# Designing a minibinder for a DUF1934 protein

The target is a DUF1934 domain-containing protein from Clostridia.

Target sequence: MRTVLPCKVKIKSRIENLDSAGLPEGDIERSESFAEGFYHYDSDGDILITYAEESEGSRVESEIVLQDGSVTVKRSGATESEFVFSEGRLHRSLYRVPPYAFDAEIMPKRVRVTLGECGGGIDLFYSMKIGGADKAVRMTIDLKTKTVGESL

Starting binder sequence: QKTEAEQLIEALAALLIAIRQFGGKFSPYRKKAQKVIKKLRENPDDPDAIEEAYDMAQFLLRRFFGKKQ

Folding the sequences together gives this model.
């Protein structure tokens, strides 16, 4: 059995830029974004979240897949990427923002998922090399669902 | 084929989404880039507007995807 619920997505990030030795440079940047999408729940515990972001006429569709303890974030449209967060496992990918593209390396240090039938949270802590930049990232994703017939 | 202005607008818009996804602050850069996009939309053949958009894109690329000095 699979359910699909309307979902509000809140994404918060705390990003710390690193120097060439891998040490913090003291700059901490924060981001917060909100989107509306859908929360897909399978009775086997597989979860798919879909949402889109728009800015200045450009659109990115995002999919978050929770399967077997891993979190996969796939983006398509104005930016294109597929990042896999499996705790302790280095992931390499290409991040595209045409006409630009960057090699990305992600090392997840913590992947915590507290999701159920009706939403919850994802908490990621990872290091990332993207293009020439080194970053330490904490990202939280909050997913709030409504039953059919309730407004979000 | 897309004009240079259209290409720069698309690149800037995509960069703004990318930077939000990677956790730039809700940054004075977002508002500044939006103004640059607006100026270029209104003046697509203006060499100053085109140069401003190109410079903004290069700044954002260096600031968020470039190696720190």
């Amino acid at each position: 059995m699979r359910t699909v619920l309307p979902c509000k997505v809140k994404i918060k990030s705390r990003i710390e830029n690193l120097d060439s030795a891998g040490l913090p440079e003291g700059d901490i940047e924060r981001s917060e974004s909100f989107a509306e999408g859908f929360y897909h729940y399978d009775s086997d515990g597989d979860i798919l979240i879909t949402y889109a972001e728009e800015s200045e006429g450009s659109r990115v569709e995002s999919e978050i897949v929770l399967q077997d303890g891993s979190v996969t974030v796939k983006r398509s449209g104005a930016t294109e990427s597929e990042f896999v967060f499996s705790e302790g496992r280095l992931h390499r990918s290409l991040y595209r923002v045409p006409p630009y593209a960057f090699d990305a390396e992600i090392m997840p240090k913590r992947v915590r998922v507290t999701l159920g039938e009706c939403g919850g949270g994802i908490d990621l802590f990872y290091s990332m090399k993207i293009g020439g930049a080194d970053k330490a990232v904490r990202m939280t994703i909050d997913l709030k669902t409504k039953t059919v017939g309730e407004s979000l | 084929q897309k004009t240079e202005a259209e290409q720069l607008i698309e690149a800037l818009a995509a960069l703004l989404i990318a930077i939000r996804q990677f956790g730039g602050k809700f940054s004075p850069y977002r508002k500044k880039a939006q103004k640059v996009i607006k100026k270029l939309r209104e003046n697509p053949d203006d060499p100053d507007a085109i140069e401003e958009a190109y410079d903004m894109a290069q700044f954002l690329l260096r600031r968020f995807f470039g190696k720190k000095q």

All structures and binding outcomes here are computer predictions, not measurements.

## 1. F26Y/F65H/G66H

The first mutant is F26Y/F65H/G66H, and its predicted affinity falls far below that of the starting design. In the binder's third helix, Phe65 lies against target Tyr95, Phe102 and Ile130 and forms a backbone hydrogen bond with Gly132. The more polar histidine only grazes target Phe102 and Gly131, and the binder shifts. Neither new loop residue, Tyr26 or His66, makes lasting contact. The lost hydrophobic packing is a likely cause, though the mutations are not tested separately.

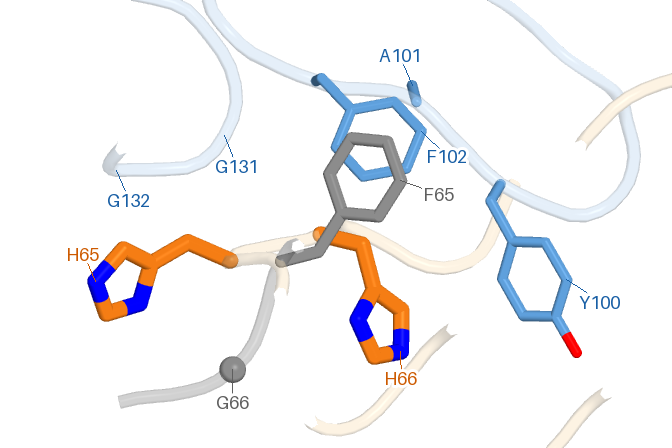
F65H and G66H near target Tyr100, Phe102, Gly131 and Gly132, with the old binder laid onto the new pose, old side chains in gray, new ones in orange and target residues in blue. Each close-up shows one of several predicted models, with close polar atoms joined by dashes; only those that persist from model to model count as bonds in the text.

## 2. K25M/R41L

We expect K25M/R41L to leave binding about unchanged, so the starting design stays. In the binder's loop, Met25 rests against target Glu29, which lysine only brushed. In the second helix, Leu41 gives up the arginine's salt bridge and hydrogen bond to target Glu56. That charge pair may be worth little, or the methionine may compensate.

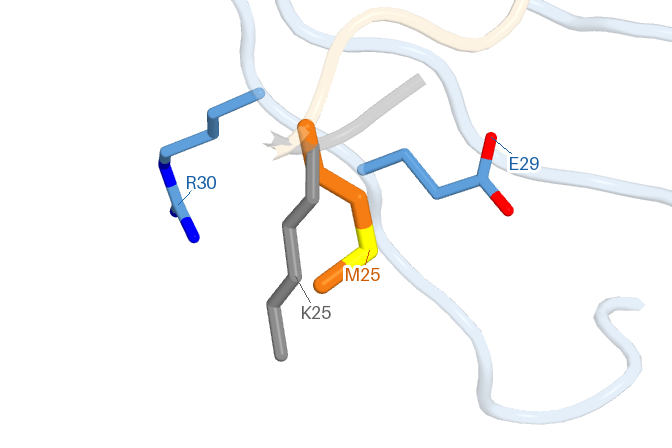
K25M beside target Glu29 and Arg30.

## 3. L16K/Q21L/R63L

Against the target, L16K/Q21L/R63L is predicted to perform far worse than the starting design. The mutant has no reliable placement, so we can only consider what is removed. Binder Gln21, in the first helix, hydrogen-bonds to target Glu53 and Tyr95, and binder Arg63 forms a salt bridge with target Glu29. Leucine can do neither job. Binder Leu16 had little contact to lose.

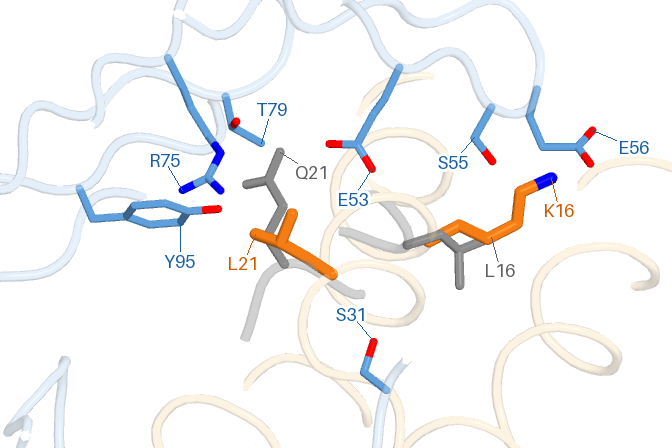
Q21L and L16K laid onto the earlier design's pose, near target Glu53, Ser55, Glu56, Arg75 and Tyr95.

## 4. A14S/K25N

In the A14S/K25N mutant, the binder's modelled hold on the target is stronger, and this becomes the best design so far. Ser14, in the first helix, keeps the alanine's contact with target Ala78 while adding a hydroxyl group. Binder Asn25 settles against target Ser31, whereas lysine only skimmed Glu29 and Arg30. A short polar side chain may fit this strand better, but either mutation could be responsible.

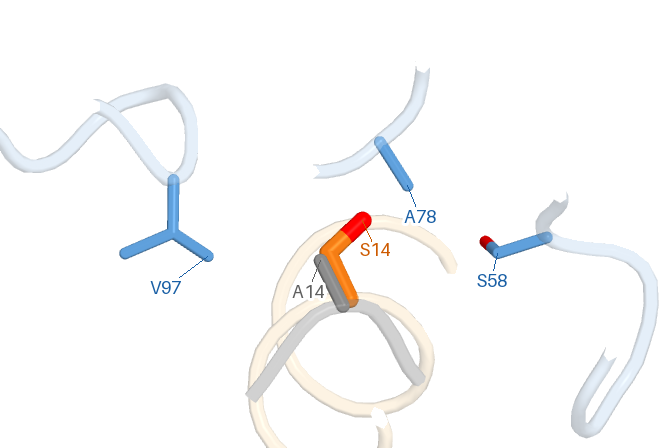
A14S among target Ser58, Ala78 and Val97.

## 5. A13H/A18L/F64H

The predicted outcome of A13H/A18L/F64H is a much less stable complex. Binder His13 still meets target Glu56, and His64 keeps the backbone hydrogen bond to target Lys135. Binder Leu18 adds target Phe102 to the alanine's partners, Tyr95 and Val97, but its first-helix neighbors Ser14, Leu15 and Ile17 lose contacts. One reading is that extra bulk pushes this helix out of its seat.

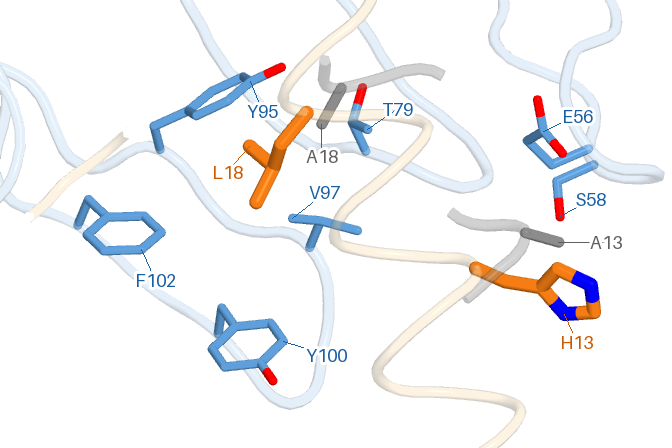
A18L and A13H with target Glu56, Tyr95, Val97 and Phe102.

## 6. A11G/A18F

With A11G/A18F, the binder is predicted to bind far less tightly. Gly11 remains at the fringe of the interface, and glycine tends to destabilize helices. Binder Phe18 touches target Tyr95 but loses Val97, while binder Gln21 trades hydrogen bonds with target Thr79 and Tyr95 for bonds with Glu53 and Arg75. Together with the previous mutant, this suggests little spare room at position 18.

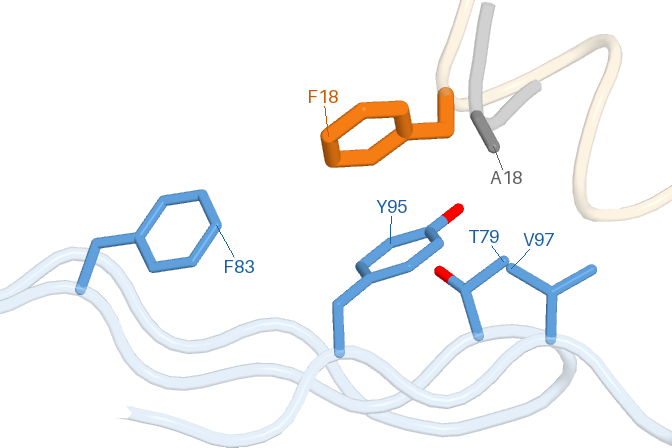
A18F among target Thr79, Phe83, Tyr95 and Val97.

## 7. A11I/F22T/F64Y

Next is A11I/F22T/F64Y, whose predicted affinity improves, making it the best design so far. Binder Ile11 reaches target Pro99, a nonpolar surface that alanine hardly met. At the end of the first helix, Thr22 gives up the phenylalanine's contacts with target Phe83 and Met128, retains Tyr95 and Ile130, and gains a backbone hydrogen bond to Lys135. Binder Tyr64 loses its own bond to that lysine.

Elsewhere, binder Ser14 now hydrogen-bonds to target Ser58, and binder Gln21 to target Glu53. The smaller residue at 22 may let the helix settle, although the gain belongs to the mutations as a set.

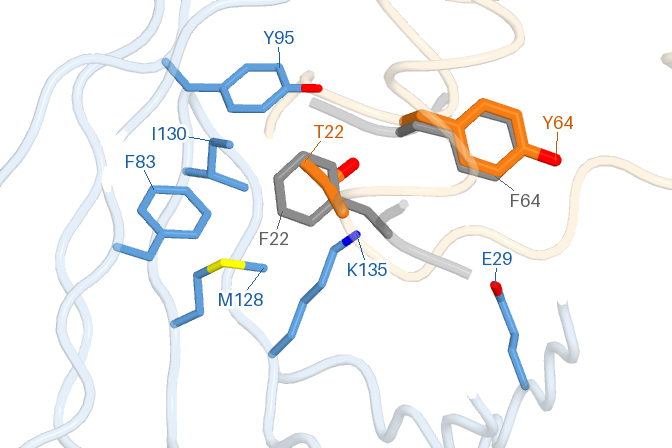
F22T and F64Y with target Phe83, Tyr95, Met128, Ile130 and Lys135.

## 8. A33V/K67Y

We expect A33V/K67Y to strengthen binding, and both mutations are carried forward in the best design so far. In the binder's tail, Lys67 lay against target Gly132, whereas Tyr67 meets Tyr100 and Phe102, rings that offer a natural partner for an aromatic side chain. Binder Tyr64 also regains the backbone bond to target Lys135. Binder position 33 makes no lasting contact before or after, so Tyr67 is the likelier contributor.

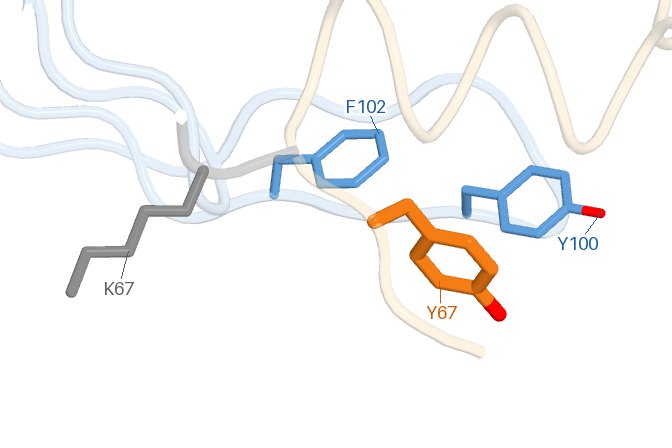
K67Y beside target Tyr100 and Phe102, with the old binder laid onto the new pose.

## 9. A13I/Q21H/G24A

Against the target, A13I/Q21H/G24A is predicted to perform far worse than the best design so far. Binder Gln21 bridges target Glu53, Thr79 and Tyr95 with hydrogen bonds. His21 bonds to Glu53 and Arg75 but lets go of Thr79 and Tyr95, so a rigid ring seems a poor substitute for the flexible amide. Binder Ile13 stays against target Glu56 and Ala24 remains peripheral, though their added bulk could also matter.

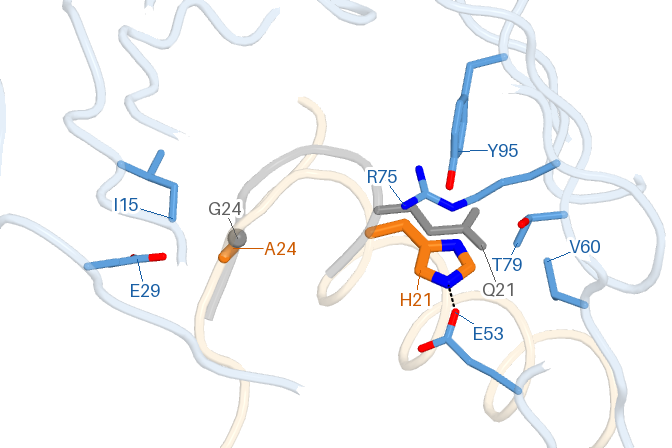
Q21H and G24A with target Ile15, Glu53, Arg75, Thr79 and Tyr95.

## 10. A13G/Q34K

In the A13G/Q34K mutant, the modelled hold on the target is essentially unchanged, and neither mutation is kept. Gly13 loses the alanine's packing against target Glu56, while the backbones of binder Glu10 and Ser14 gain hydrogen bonds to target Ser58. Binder Lys34 touches target Glu56 without the glutamine's hydrogen bond. Despite their opposite charges, no salt bridge appears.

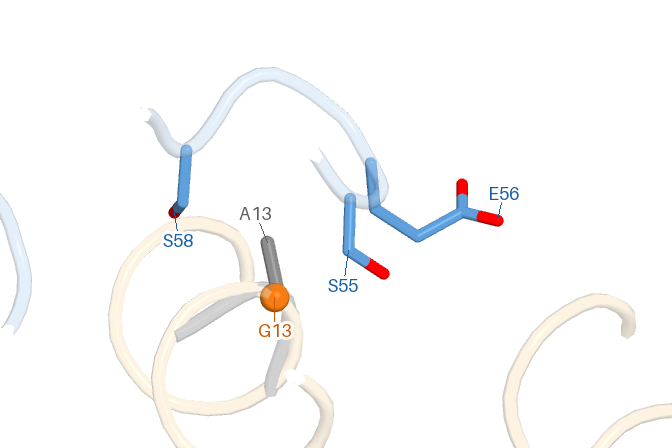
A13G facing target Ser55, Glu56 and Ser58.

## 11. K31A/I37A/K38R

The computed outcome of K31A/I37A/K38R is a complex about as stable as before. All three mutations lie in the binder's second helix, where positions 31 and 38 make no lasting target contact. Ala37 loses the isoleucine's contact with target Glu56 at no evident cost, suggesting again that this helix contributes little directly.

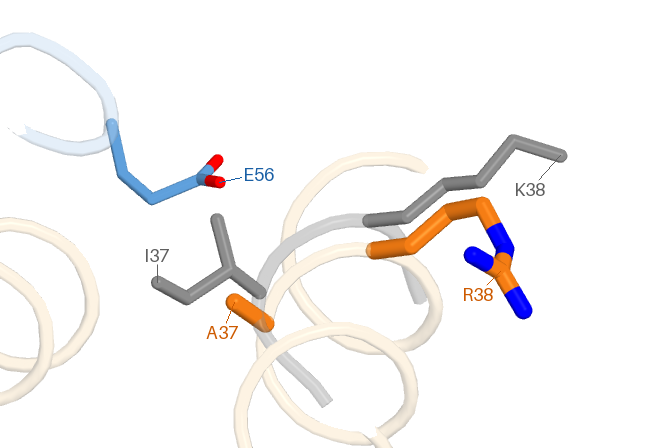
I37A and K38R with target Glu56.

## 12. Q1H/A13G/A57I

With Q1H/A13G/A57I, the binder is predicted to bind about as tightly as the best design so far. Position 1 stays clear of the target, and Gly13 again comes with backbone bonds to target Ser58. In the third helix, Ile57 reaches target Tyr100, which alanine did not. The new hydrophobic contact brings no net gain.

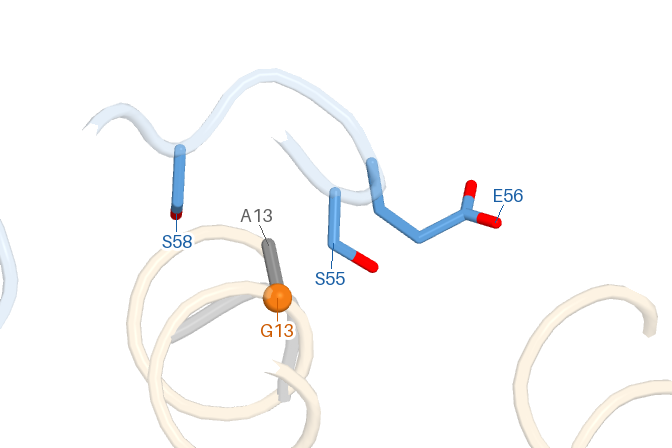
A13G near target Ser55, Glu56 and Ser58.

## 13. A13G/Q34K/A57I

For A13G/Q34K/A57I, predicted affinity is maintained. Binder Gly13 loosens its contact with target Glu56, Lys34 touches that glutamate without a hydrogen bond, and Ile57 meets target Tyr100. This is mutant 10 plus A57I, so the comparison shows that the isoleucine adds no clear benefit in this setting.

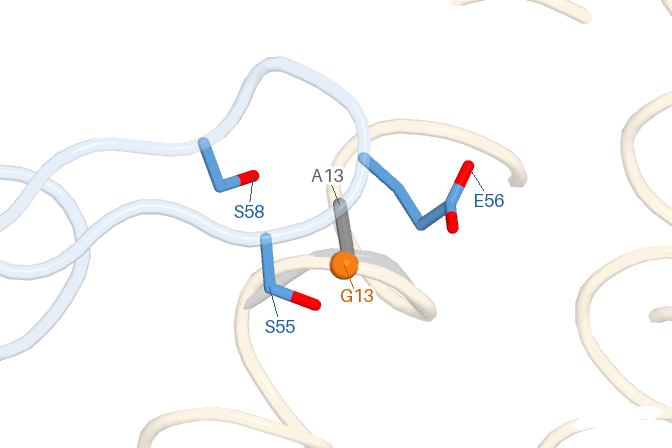
A13G alongside target Ser55, Glu56 and Ser58.

## 14. E10A/A13G

We expect E10A/A13G to leave binding much as it is. Binder Glu10 only brushed target Ser58, while Ala10 bonds to it through the backbone. That bond also forms in the Gly13 mutants that keep glutamate, so it probably reflects the room glycine leaves. Lost contacts, including binder Tyr64's bond to target Lys135, may offset it.

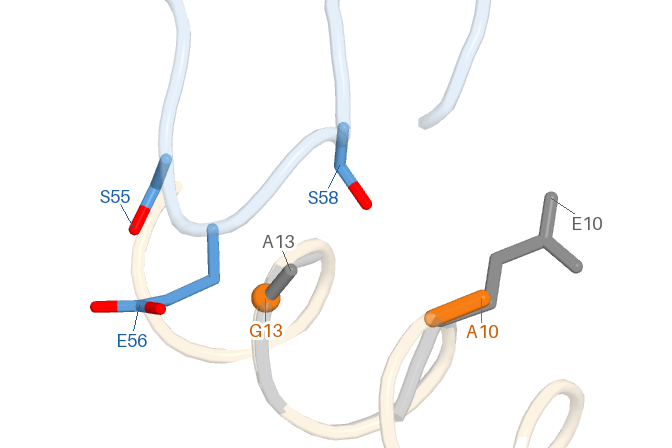
A13G and E10A with target Ser55, Glu56 and Ser58.

## 15. S14V/L16Q/F65A

Against the target, S14V/L16Q/F65A is predicted to perform far worse than the best design so far. Binder Val14 trades the hydrogen bond to target Ser58 for contact with Ala78 and Val97, and binder Gln16 gains a bond to target Ser55. Binder Ala65 keeps its backbone bond to target Gly132 and still touches Phe102, but loses Ile130. Binder Leu61 loses target Phe102 as well. As in mutant 1, removing the phenyl ring plausibly undermines this hydrophobic cluster.

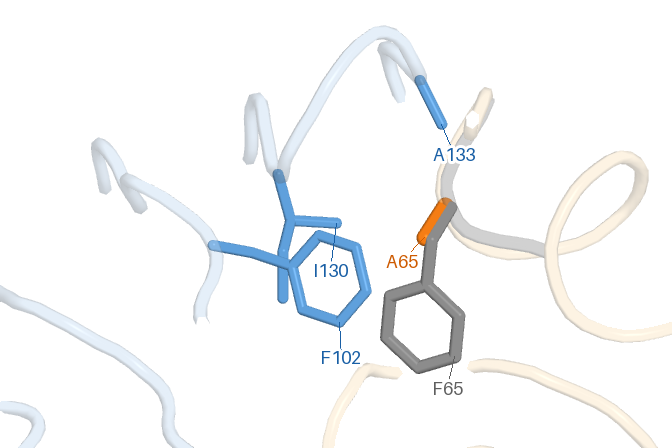
F65A with target Phe102, Ile130 and Ala133.

## 16. I11W/Q34F

In the I11W/Q34F mutant, the modelled hold on the target is weaker. Binder Trp11 spreads beyond target Pro99 onto Val97 and Tyr100, but binder Leu15 loses Val97, and binder Ile17 loses target Glu54 and Ser55. The large ring may displace the helix. Meanwhile, binder Phe34 replaces a hydrogen bond to target Glu56 with simple contact, putting a nonpolar ring beside a charge.

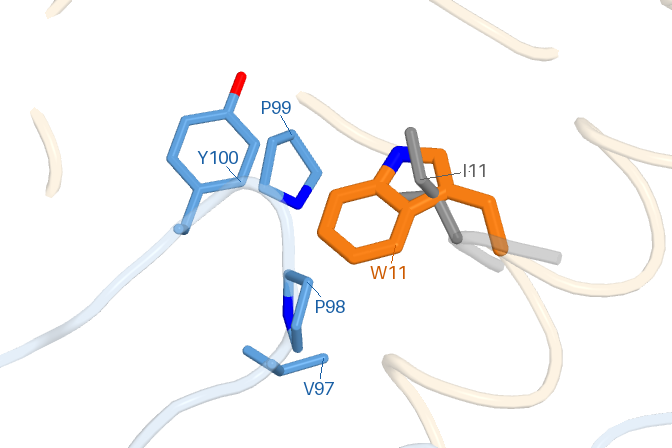
I11W against target Val97, Pro98, Pro99 and Tyr100.

## 17. I17M/Q21L/G24Q

The predicted outcome of I17M/Q21L/G24Q is a strongly destabilized complex. Binder Met17 keeps most of the isoleucine's partners but loses target Ser58. Binder Leu21 lies against target Val60 and Arg75, with a backbone bond to the latter, yet cannot supply the glutamine's bonds to Glu53, Thr79 and Tyr95. Binder Gln24 gains a bond to target Lys135 as binder Thr22 loses one. The missing Gln21 network is a likely cause, though crowding at 24 may contribute.

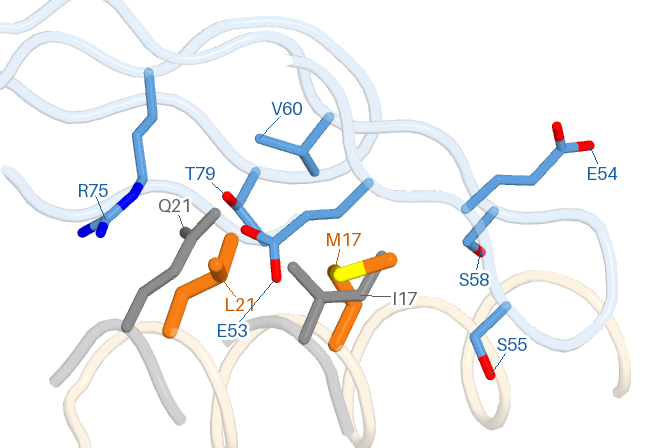
I17M and Q21L with target Glu53, Ser58, Val60, Arg75 and Thr79.

## 18. S14G/L16H/I17L

With S14G/L16H/I17L, the binder is predicted to bind about as tightly as before, so the mutations are not kept. Gly14 loses the hydrogen bond to target Ser58, while binder His16 gains one to target Ser55. Binder Leu17 still covers target Glu53, Glu54, Ser55 and Ser58, though not Val60. These changes may balance, or each may simply matter little.

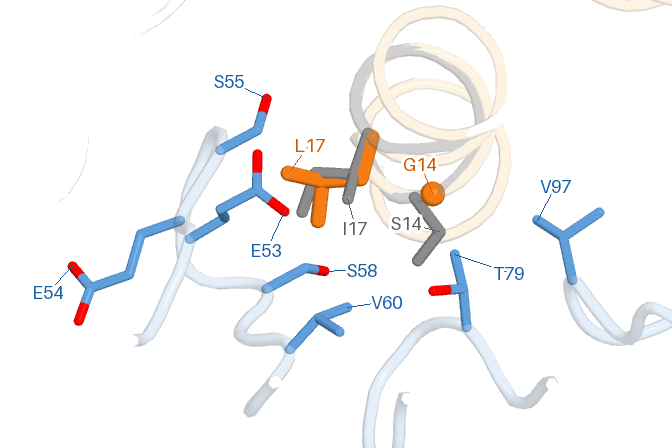
I17L and S14G with target Glu53, Ser55, Ser58, Val60 and Val97.

## The best design overall

Mutant 8 is the best design, carrying A11I/A14S/F22T/K25N/A33V/F64Y/K67Y. It is predicted to bind far better than the starting design, and its interface is modelled with confidence.

Final binder sequence: QKTEAEQLIEILASLLIAIRQTGGNFSPYRKKVQKVIKKLRENPDDPDAIEEAYDMAQFLLRRYFGYKQ

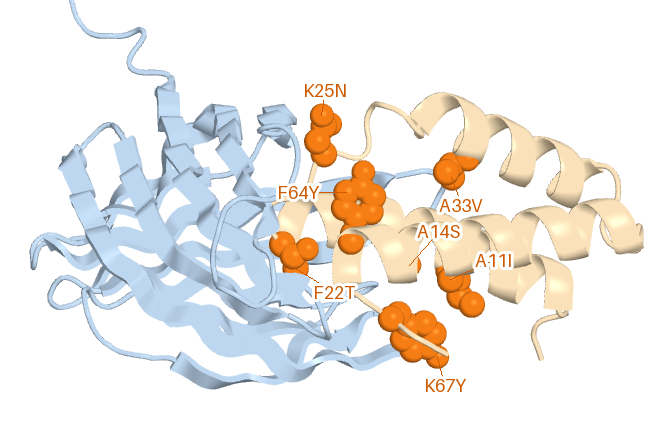
The whole final complex, with the target in pale blue, the binder in pale orange and side chains that differ from the start as orange spheres.

## What this target wants from a binder

Because mutations come in groups, preferences at single positions are inferences. Along the binder's first helix, the predictions favor glutamine at 21, bonding to target Glu53, Thr79 and Tyr95, and alanine at 18, against target Tyr95 and Val97. They also favor a medium-sized hydrophobic residue at 11, on target Pro99, and isoleucine or leucine at 17, across target Glu53 to Ser58. Positions 13 and 14 do best when small, and the short polar Thr22 and Asn25 both arrive with predicted gains.

In the third helix and tail, the predictions favor hydrophobic and aromatic residues: binder Phe65 against target Phe102 and Ile130, with Leu61 and Tyr67 against target Tyr100 and Phe102. The second helix's contacts with target Glu56 appear more dispensable.

The predictions argue against replacing binder Gln21 or Phe65, enlarging Ala13, Ala18 or Gly24, and placing tryptophan at 11. On this target, a larger side chain often gains contacts of its own while its neighbors lose theirs, so the predictions favor residues that fit the space available.